Interviewer: The target is a minor tail protein from unclassified Caudoviricetes, possibly just one domain of it.

Target sequence: MIVNAFALCGSAEITEINSMNASHAGITDIIIPGAVDGEDFAFGLHGFVLATRDAGDAPDNPILTLRLRDGEGFEFRHEVLLSGWRPAAHGMEVLESHFPLQFKATRLGEYLLTAHTEASGDLAVALYPITLRAS

Starting nanobody, numbered sequentially along the chain: QVQLVETGGGLVQPGGSLRLSCAASGFTISGNVMGWARQVPGKGLEWVSYILGRGTTLYQDSVKGRFTISRDNAKSTVYLQMNSLKPEDTAVYYCATNYFDRESGFGKISWGQGTQVTVSS

The two are predicted to dock like this:
Amino acid sequence: MIVNAFALCGSAEITEINSMNASHAGITDIIIPGAVDGEDFAFGLHGFVLATRDAGDAPDNPILTLRLRDGEGFEFRHEVLLSGWRPAAHGMEVLESHFPLQFKATRLGEYLLTAHTEASGDLAVALYPITLRAS
Amino acid sequence: QVQLVETGGGLVQPGGSLRLSCAASGFTISGNVMGWARQVPGKGLEWVSYILGRGTTLYQDSVKGRFTISRDNAKSTVYLQMNSLKPEDTAVYYCATNYFDRESGFGKISWGQGTQVTVSS
């Protein structure tokens, strides 16, 4: 499959994205009230993916692997099972999916979220910078 | 309209140095993720390094300490300084970015054409 678009949003902004046209920028600044730099915290996001494939291509339910890294050795992984392929023009199928994401971290500051397919392996198919802030 | 053009590749002896450049046009590189990947002969394509909007850098373990990614926002250029080069670093090096298209609201990775680096006695 080809990942054509990837974005992050907060829970409230998922409703806006789903109910509005595609004219928006993805979330890159994440406010985590009460987070203390150097102490464990958790935060939730929603991911959105647009993907295409040739009709009947495998697997039917591909895994999207998300890696959150800070450049200092931290890594947190998510695996997301994608589903909901629908027919499109010219023997293609399209998948539009959004999914909840839960992350754990210790440091505030700049992170990179990368998305990977089974076919891409260690090579990212999407790069998404985020900044974690307390306020 | 996003264009990435790599330069600075070539033939170098083991232990040598090269500096790769990636000239970007059609978008502003400040605040965006920029990166380098490489196609090693007989192996797959792999990420080498990323640089984030505020200067955070990430490196694959095999190049950490030898390679340095940097950028000059005024020149719209990203660099990869490669020191202590090894034969295993022989590859085609690609510049990449994830740029959001404001009209569609979605981004994807855009690639350059690549530059060859050969490390050989």
């Amino acid at each position: 499959m080809i990942v054509n678009a990837f974005a992050l949003c907060g829970s409230a902004e998922i409703t806006e994205i789903n109910s509005m046209n595609a004219s928006h920028a993805g979330i890159t600044d994440i406010i985590i009230p009460g987070a203390v730099d150097g102490e464990d915290f958790a935060f939730g996001l929603h991911g959105f993916v647009l993907a295409t494939r040739d009709a009947g291509d495998a697997p039917d339910n591909p895994i999207l692997t998300l890696r959150l890294r800070d450049g200092e050795g931290f890594e947190f992984r998510h695996e997301v099972l994608l589903s909901g392929w629908r027919p499109a023009a010219h023997g293609m199928e399209v998948l539009e999916s959004h999914f909840p994401l839960q992350f754990k971290a210790t440091r505030l500051g700049e992170y990179l979220l990368t998305a990977h397919t089974e076919a891409s392996g260690d090579l990212a198919v999407a790069l998404y910078p985020i900044t974690l802030r307390a306020s | 309209q996003v264009q990435l053009v790599e330069t600075g590749g070539g033939l170098v002896q083991p232990g040598g140095s090269l500096r790769l450049s990636c000239a970007a046009s059609g978008f502003t590189i400040s605040g965006n993720v920029m990166g380098w990947a490489r196609q090693v002969p007989g192996k797959g394509l792999e990420w080498v390094s990323y640089i984030l909007g505020r200067g955070t850098t990430l490196y694959q373990d095999s190049v950490k300490g030898r390679f340095t990614i940097s950028r000059d926002n005024a020149k719209s250029t990203v660099y990869l300084q490669m020191n202590s080069l090894k034969p295993e670093d022989t590859a085609v090096y690609y510049c990449a970015t994830n740029y959001f298209d404001r009209e569609s609201g979605f981004g994807k990775i855009s690639w350059g054409q690549g530059t060859q680096v050969t490390v050989s006695s």

Designer: Every structure here is modelled, and every statement about binding is a prediction from the model, not a measurement.

Interviewer: What do Y50R in CDR2 and K108F in CDR3 do to the starting template?

Designer: Predicted binding is much weaker. Y50 lies against the target's L112 and L127, while K108 only grazes its N4. The variant has no reliable placement on the target. Putting a charge against two leucines is a plausible cause, though the changes aren't separated.

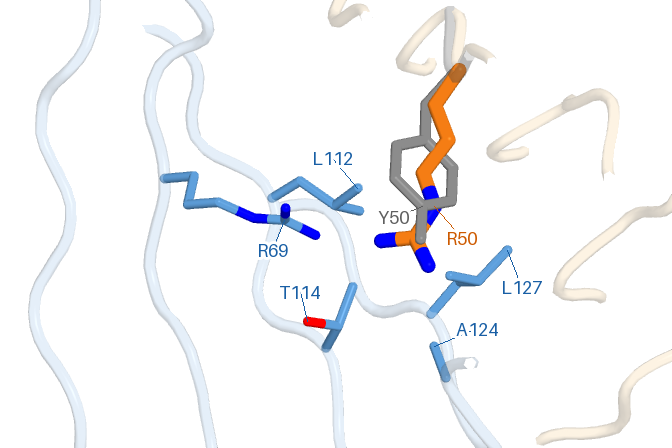
Y50R overlaid on the template's pose near target L112 and L127, with the old side chain gray, the new one orange and target residues blue. These views use one predicted model apiece and draw its polar contacts as dashes; the discussion ignores those that don't recur across predictions.

Interviewer: And Y50F with L58S, both in CDR2?

Designer: The modelled interaction gets far weaker, with no dependable pose. Phenylalanine keeps the ring but loses the hydroxyl. Serine removes much of the side chain that rests on target R69, G71 and L112. Either loss could matter.

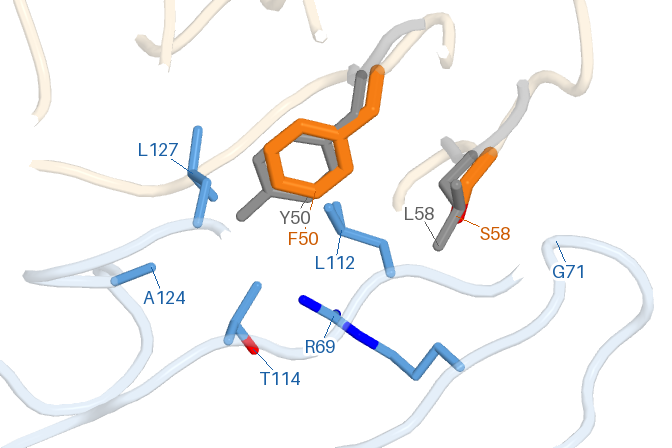
Y50F and L58S beside target R69, G71, L112 and L127.

Interviewer: How about L52Y in CDR2 and R102L in CDR3?

Designer: This is expected to be a much weaker binder, and its position is uncertain. L52 nestles against the target's strand at E110, Y111 and L112, where a tyrosine may fit poorly. R102 only skims target S23 and H24.

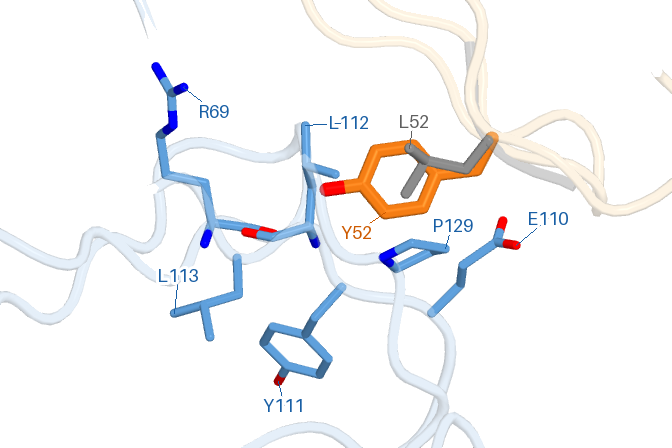
L52Y overlaid on the template's pose near target E110, Y111 and L112.

Interviewer: What follows from L58R, together with E103T in CDR3?

Designer: The predicted effect is strongly negative, and no clear pose emerges. Arginine replaces a leucine that touches target L112 and R69, so it may both spoil nonpolar packing and meet a like charge. E103 has only a faint contact with target A22.

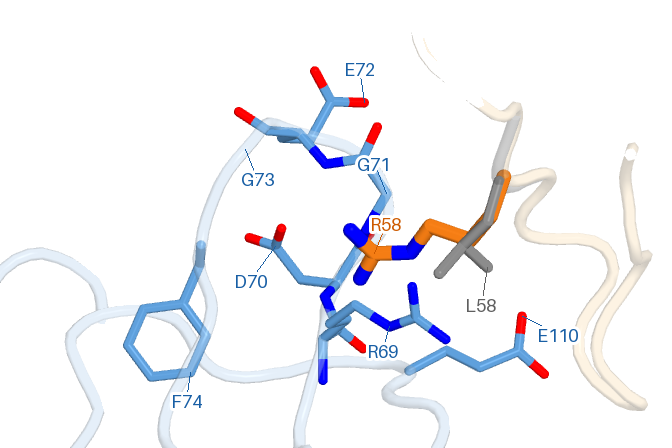
L58R overlaid on the template's pose near target R69, D70 and G71.

Interviewer: What about L52N, plus I109W in CDR3?

Designer: Together they are predicted to diminish binding sharply, leaving the docking unresolved. Asparagine puts a polar amide where L52 meets the target's strand. Tryptophan adds considerable bulk where I109 lies along target V125, A126 and L127. Both could disturb the fit.

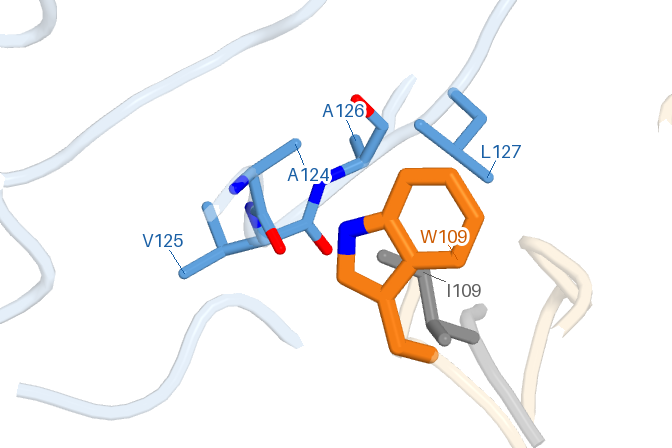
I109W overlaid on the template's pose beside target V125, A126 and L127.

Interviewer: Suppose L58A is paired with N98Y in CDR3?

Designer: Predicted binding is far weaker. N98 touches target L127 and hydrogen-bonds to its backbone, a bond tyrosine is unlikely to reproduce. Alanine also shortens the reach of position 58 toward target L112. The model offers no trustworthy complex to tell these effects apart.

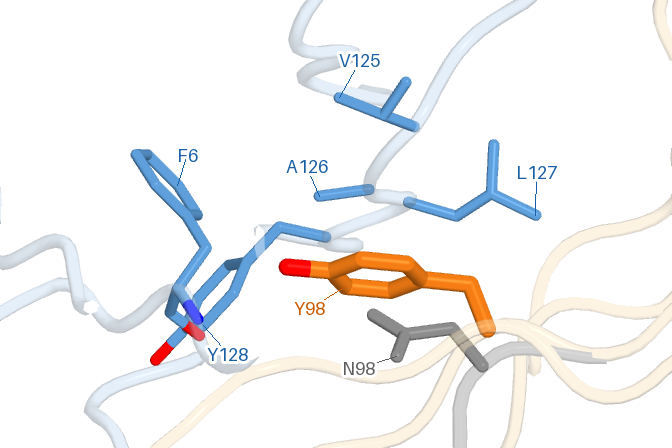
N98Y overlaid on the template's pose near target A126, L127 and Y128.

Interviewer: What happens when L52Y comes with T56K, also in CDR2?

Designer: The modelled interaction gets much weaker, without a settled pose. T56 packs against target E110 and makes two hydrogen bonds to it, one involving backbone. Lysine could attract a glutamate, but may lose threonine's short-range geometry. L52Y could also account for the drop.

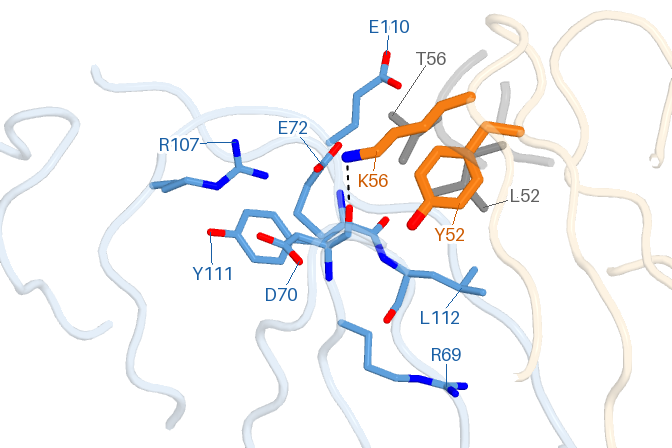
L52Y and T56K near target E110, Y111 and L112.

Interviewer: And F100L with R102Q, both in CDR3?

Designer: Predicted binding is about the same, so the template stays. F100's packing against target Y128 disappears, as does R102's light touch on target S23 and H24. Neither new residue makes a lasting contact, which suggests those interactions contribute little.

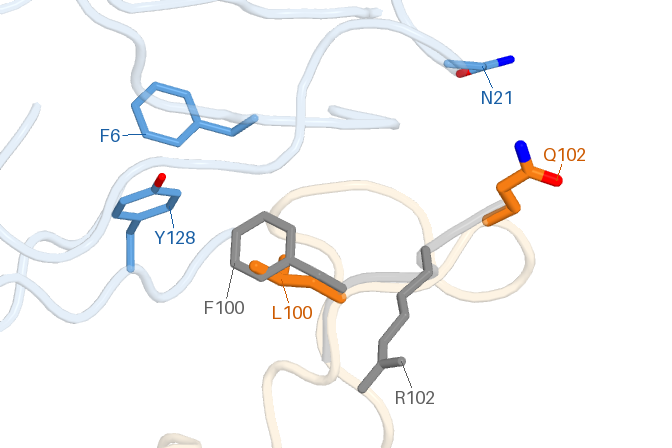
F100L and R102Q with target F6, N21 and Y128.

Interviewer: How does L52S fare alongside G107P in CDR3?

Designer: It is expected to be a far weaker binder, with no convincing placement. Serine offers little to replace L52's packing on target E110 through L112. G107 just brushes target N4, A5 and F6, but proline could restrict the loop's shape.

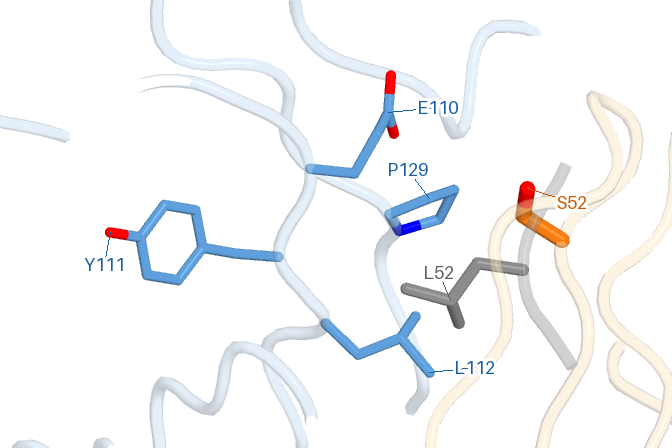
L52S beside target E110, Y111, L112 and P129.

Interviewer: What do R54N in CDR2 and S104L in CDR3 give?

Designer: A strongly negative predicted effect, and no reliable pose. R54 rests on target E110, with a backbone hydrogen bond to it, and sits near the like charge of target R133. S104 has no consistent contact. Removing that charge might seem helpful, so the contacts don't readily explain this.

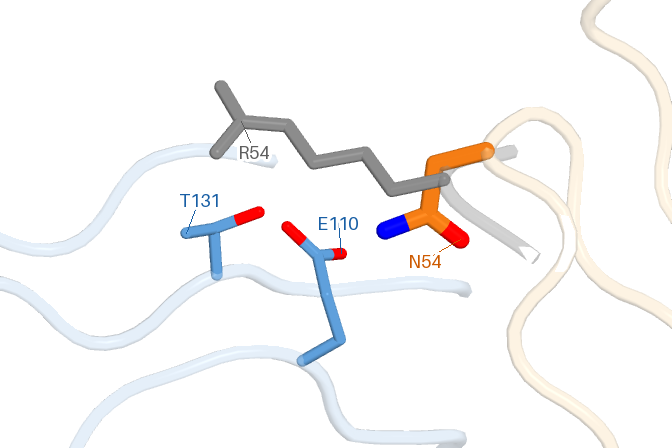
R54N near target E110 and T131.

Interviewer: What about F106V and G107E in CDR3?

Designer: The modelled interaction is essentially unchanged, and the template is retained. Valine keeps F106's contact with target A5 but loses target F48. E107 grazes target L127, Y128 and P129 instead of N4 through F6. Binder N98 also loses its hydrogen bond to target L127, so that bond appears dispensable here.

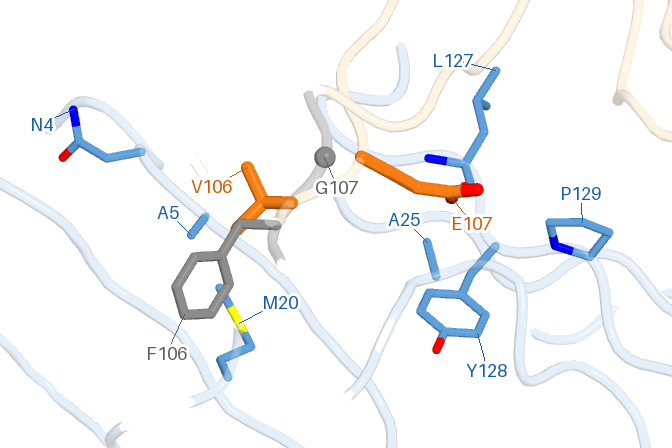
F106V and G107E with target N4, A5, L127, Y128 and P129.

Interviewer: And Y50I combined with I109V?

Designer: They are predicted to diminish binding greatly, and the pose becomes uncertain. Both residues remain hydrophobic, but both shrink, and both originals press on target L127. I infer that shape matters on this patch as well as hydrophobicity.

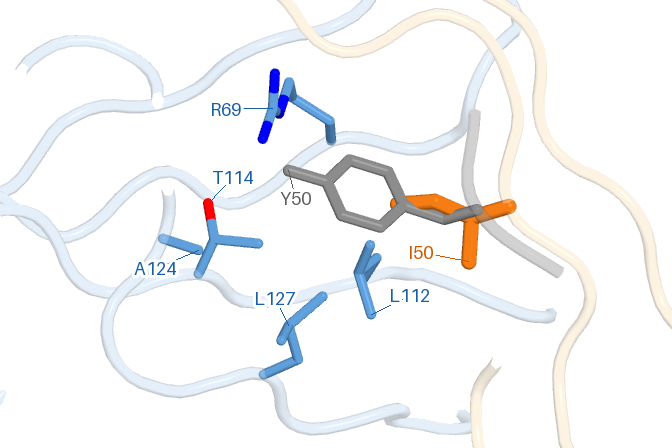
Y50I near target L112, T114 and L127.

Interviewer: What do T28S and G31K do in CDR1?

Designer: Predicted binding is stronger, and this variant becomes the template. Neither position holds a steady contact with the target before or after, so the contacts don't explain the gain. An indirect effect on the loop is possible, but neither change can be credited alone.

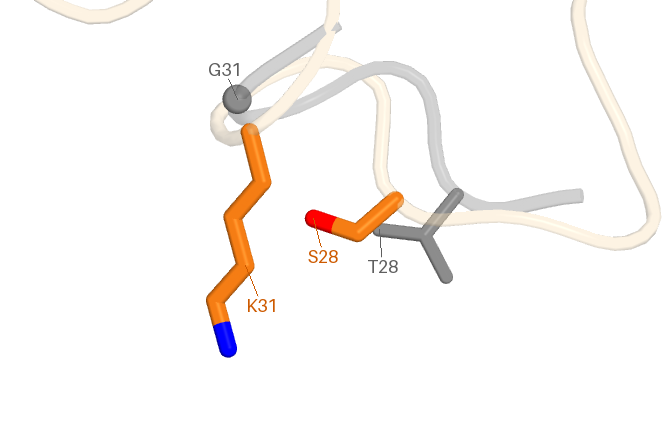
T28S and G31K, with no target residue close enough to be drawn.

Interviewer: On that template, what about L58D and F106E?

Designer: The predicted effect is heavily negative, with no well-defined complex. F106 now lies against target A5, F6, A7 and F48, while L58 still meets R69, G71 and L112. Carboxylates are probably costly on these largely nonpolar surfaces, even with target R69 near position 58.

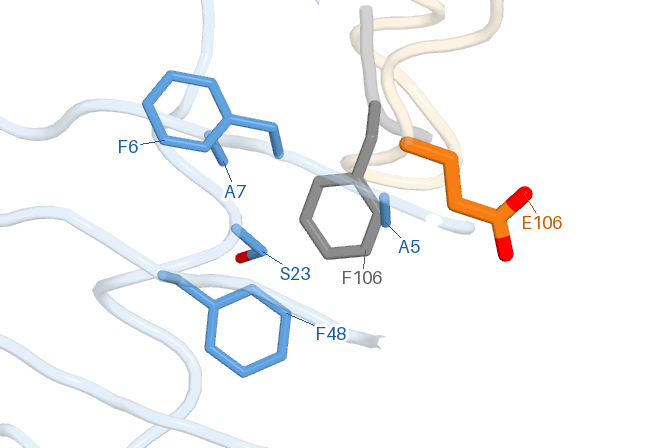
F106E near target A5, F6, A7 and F48.

Interviewer: How do L52M and G55A in CDR2 turn out?

Designer: The modelled interaction gets much weaker. Methionine keeps leucine's contacts and adds target P129, but A55 loses glycine's slight touch on target E110. Binder G53 and T56 also lose their backbone hydrogen bonds to E110, and R54 stops packing against it. Either change may shift the loop, and the extra contact apparently doesn't compensate.

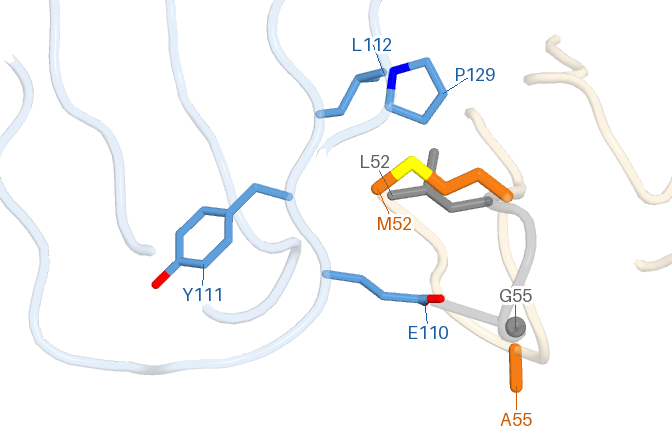
L52M and G55A with target E110, Y111, L112 and P129.

Interviewer: And Y50Q with G53H, in the same CDR?

Designer: This is expected to be a much weaker binder, and the model cannot place it with confidence. Glutamine removes the ring lying on target L112 and L127. Histidine may crowd the spot where G53 makes a backbone hydrogen bond to target E110.

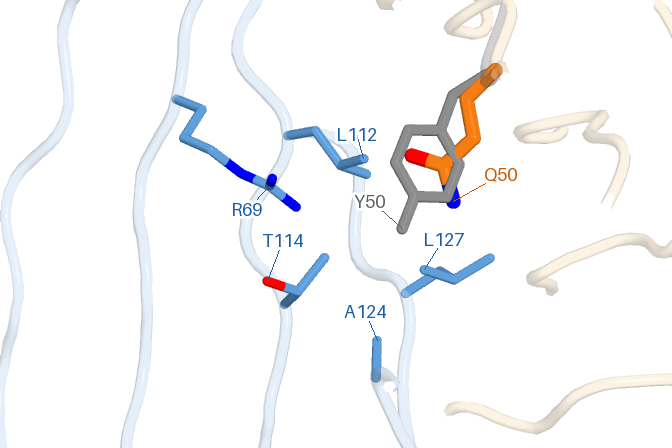
Y50Q overlaid on the template's pose near target L112 and L127.

Interviewer: What comes of R54L with F100K?

Designer: The pair is predicted to boost binding, and both changes join the template. L54 keeps the backbone hydrogen bond and packing with target E110, without a positive charge near target R133. K100 trades a faint contact with target Y128 for equally faint ones with A22 and S23, and binder F106 leaves target F48. Relieving repulsion may help, but R54N also removed the charge, so leucine's packing or the accompanying changes probably matter too.

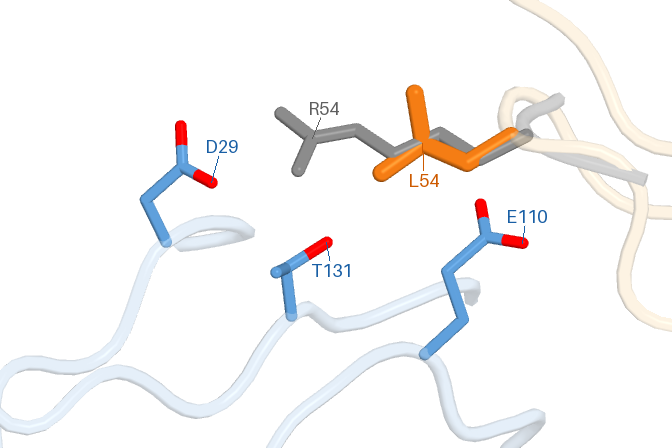
R54L near target D29, E110 and T131.

Interviewer: What about Y50L and G55T?

Designer: Predicted binding is far weaker, with no credible pose. In this template G55 makes a backbone hydrogen bond to target E110, and branched threonine may distort that arrangement. Leucine may also cover target L112 and L127 less well than tyrosine does.

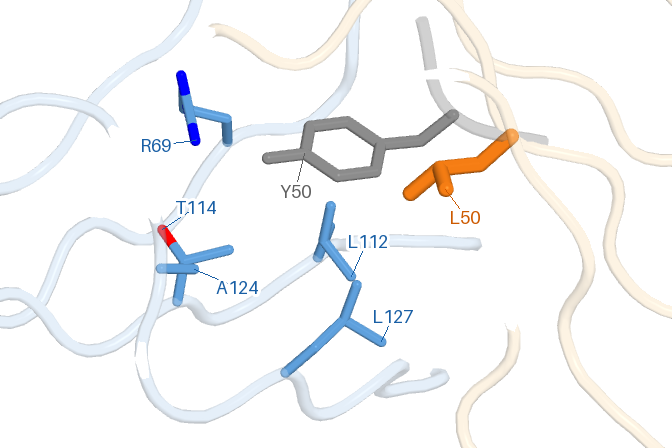
Y50L beside target L112, T114 and L127.

Interviewer: Which design is best overall?

Designer: The template carrying T28S, G31K, R54L and F100K. It is expected to be a stronger binder than the start, though its modelled interface is only moderately confident.

Final sequence: QVQLVETGGGLVQPGGSLRLSCAASGFSISKNVMGWARQVPGKGLEWVSYILGLGTTLYQDSVKGRFTISRDNAKSTVYLQMNSLKPEDTAVYYCATNYKDRESGFGKISWGQGTQVTVSS

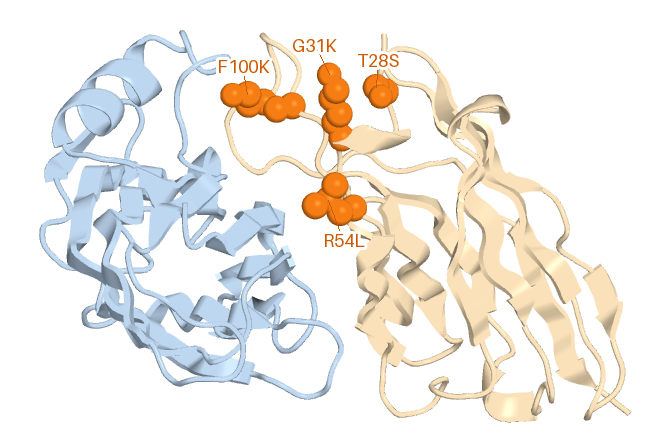
The final complex, with the target pale blue, the binder pale orange and side chains that differ from the start as orange spheres.

Interviewer: What does this target want from a binder?

Designer: The predictions favor hydrophobic coverage of target L112, L123, L127 and P129, supplied by binder V33, L45, W47, Y50, L52, L58 and I109. They favor tyrosine at 50 and leucine at 52 and 58. Every variant replacing one of those has much weaker predicted binding, although each carries a second change.

They also favor a CDR2 loop that hydrogen-bonds to target E110, largely through backbone, with glycines at 53 and 55, threonine at 56 and, alongside K100, leucine at 54. CDR3 seems more tolerant at 100, 102, 106 and 107, though not of every pairing. The predictions argue against putting charges or small polar residues on the hydrophobic patch, resizing the side chains that cover it, or adding bulk to those CDR2 glycines.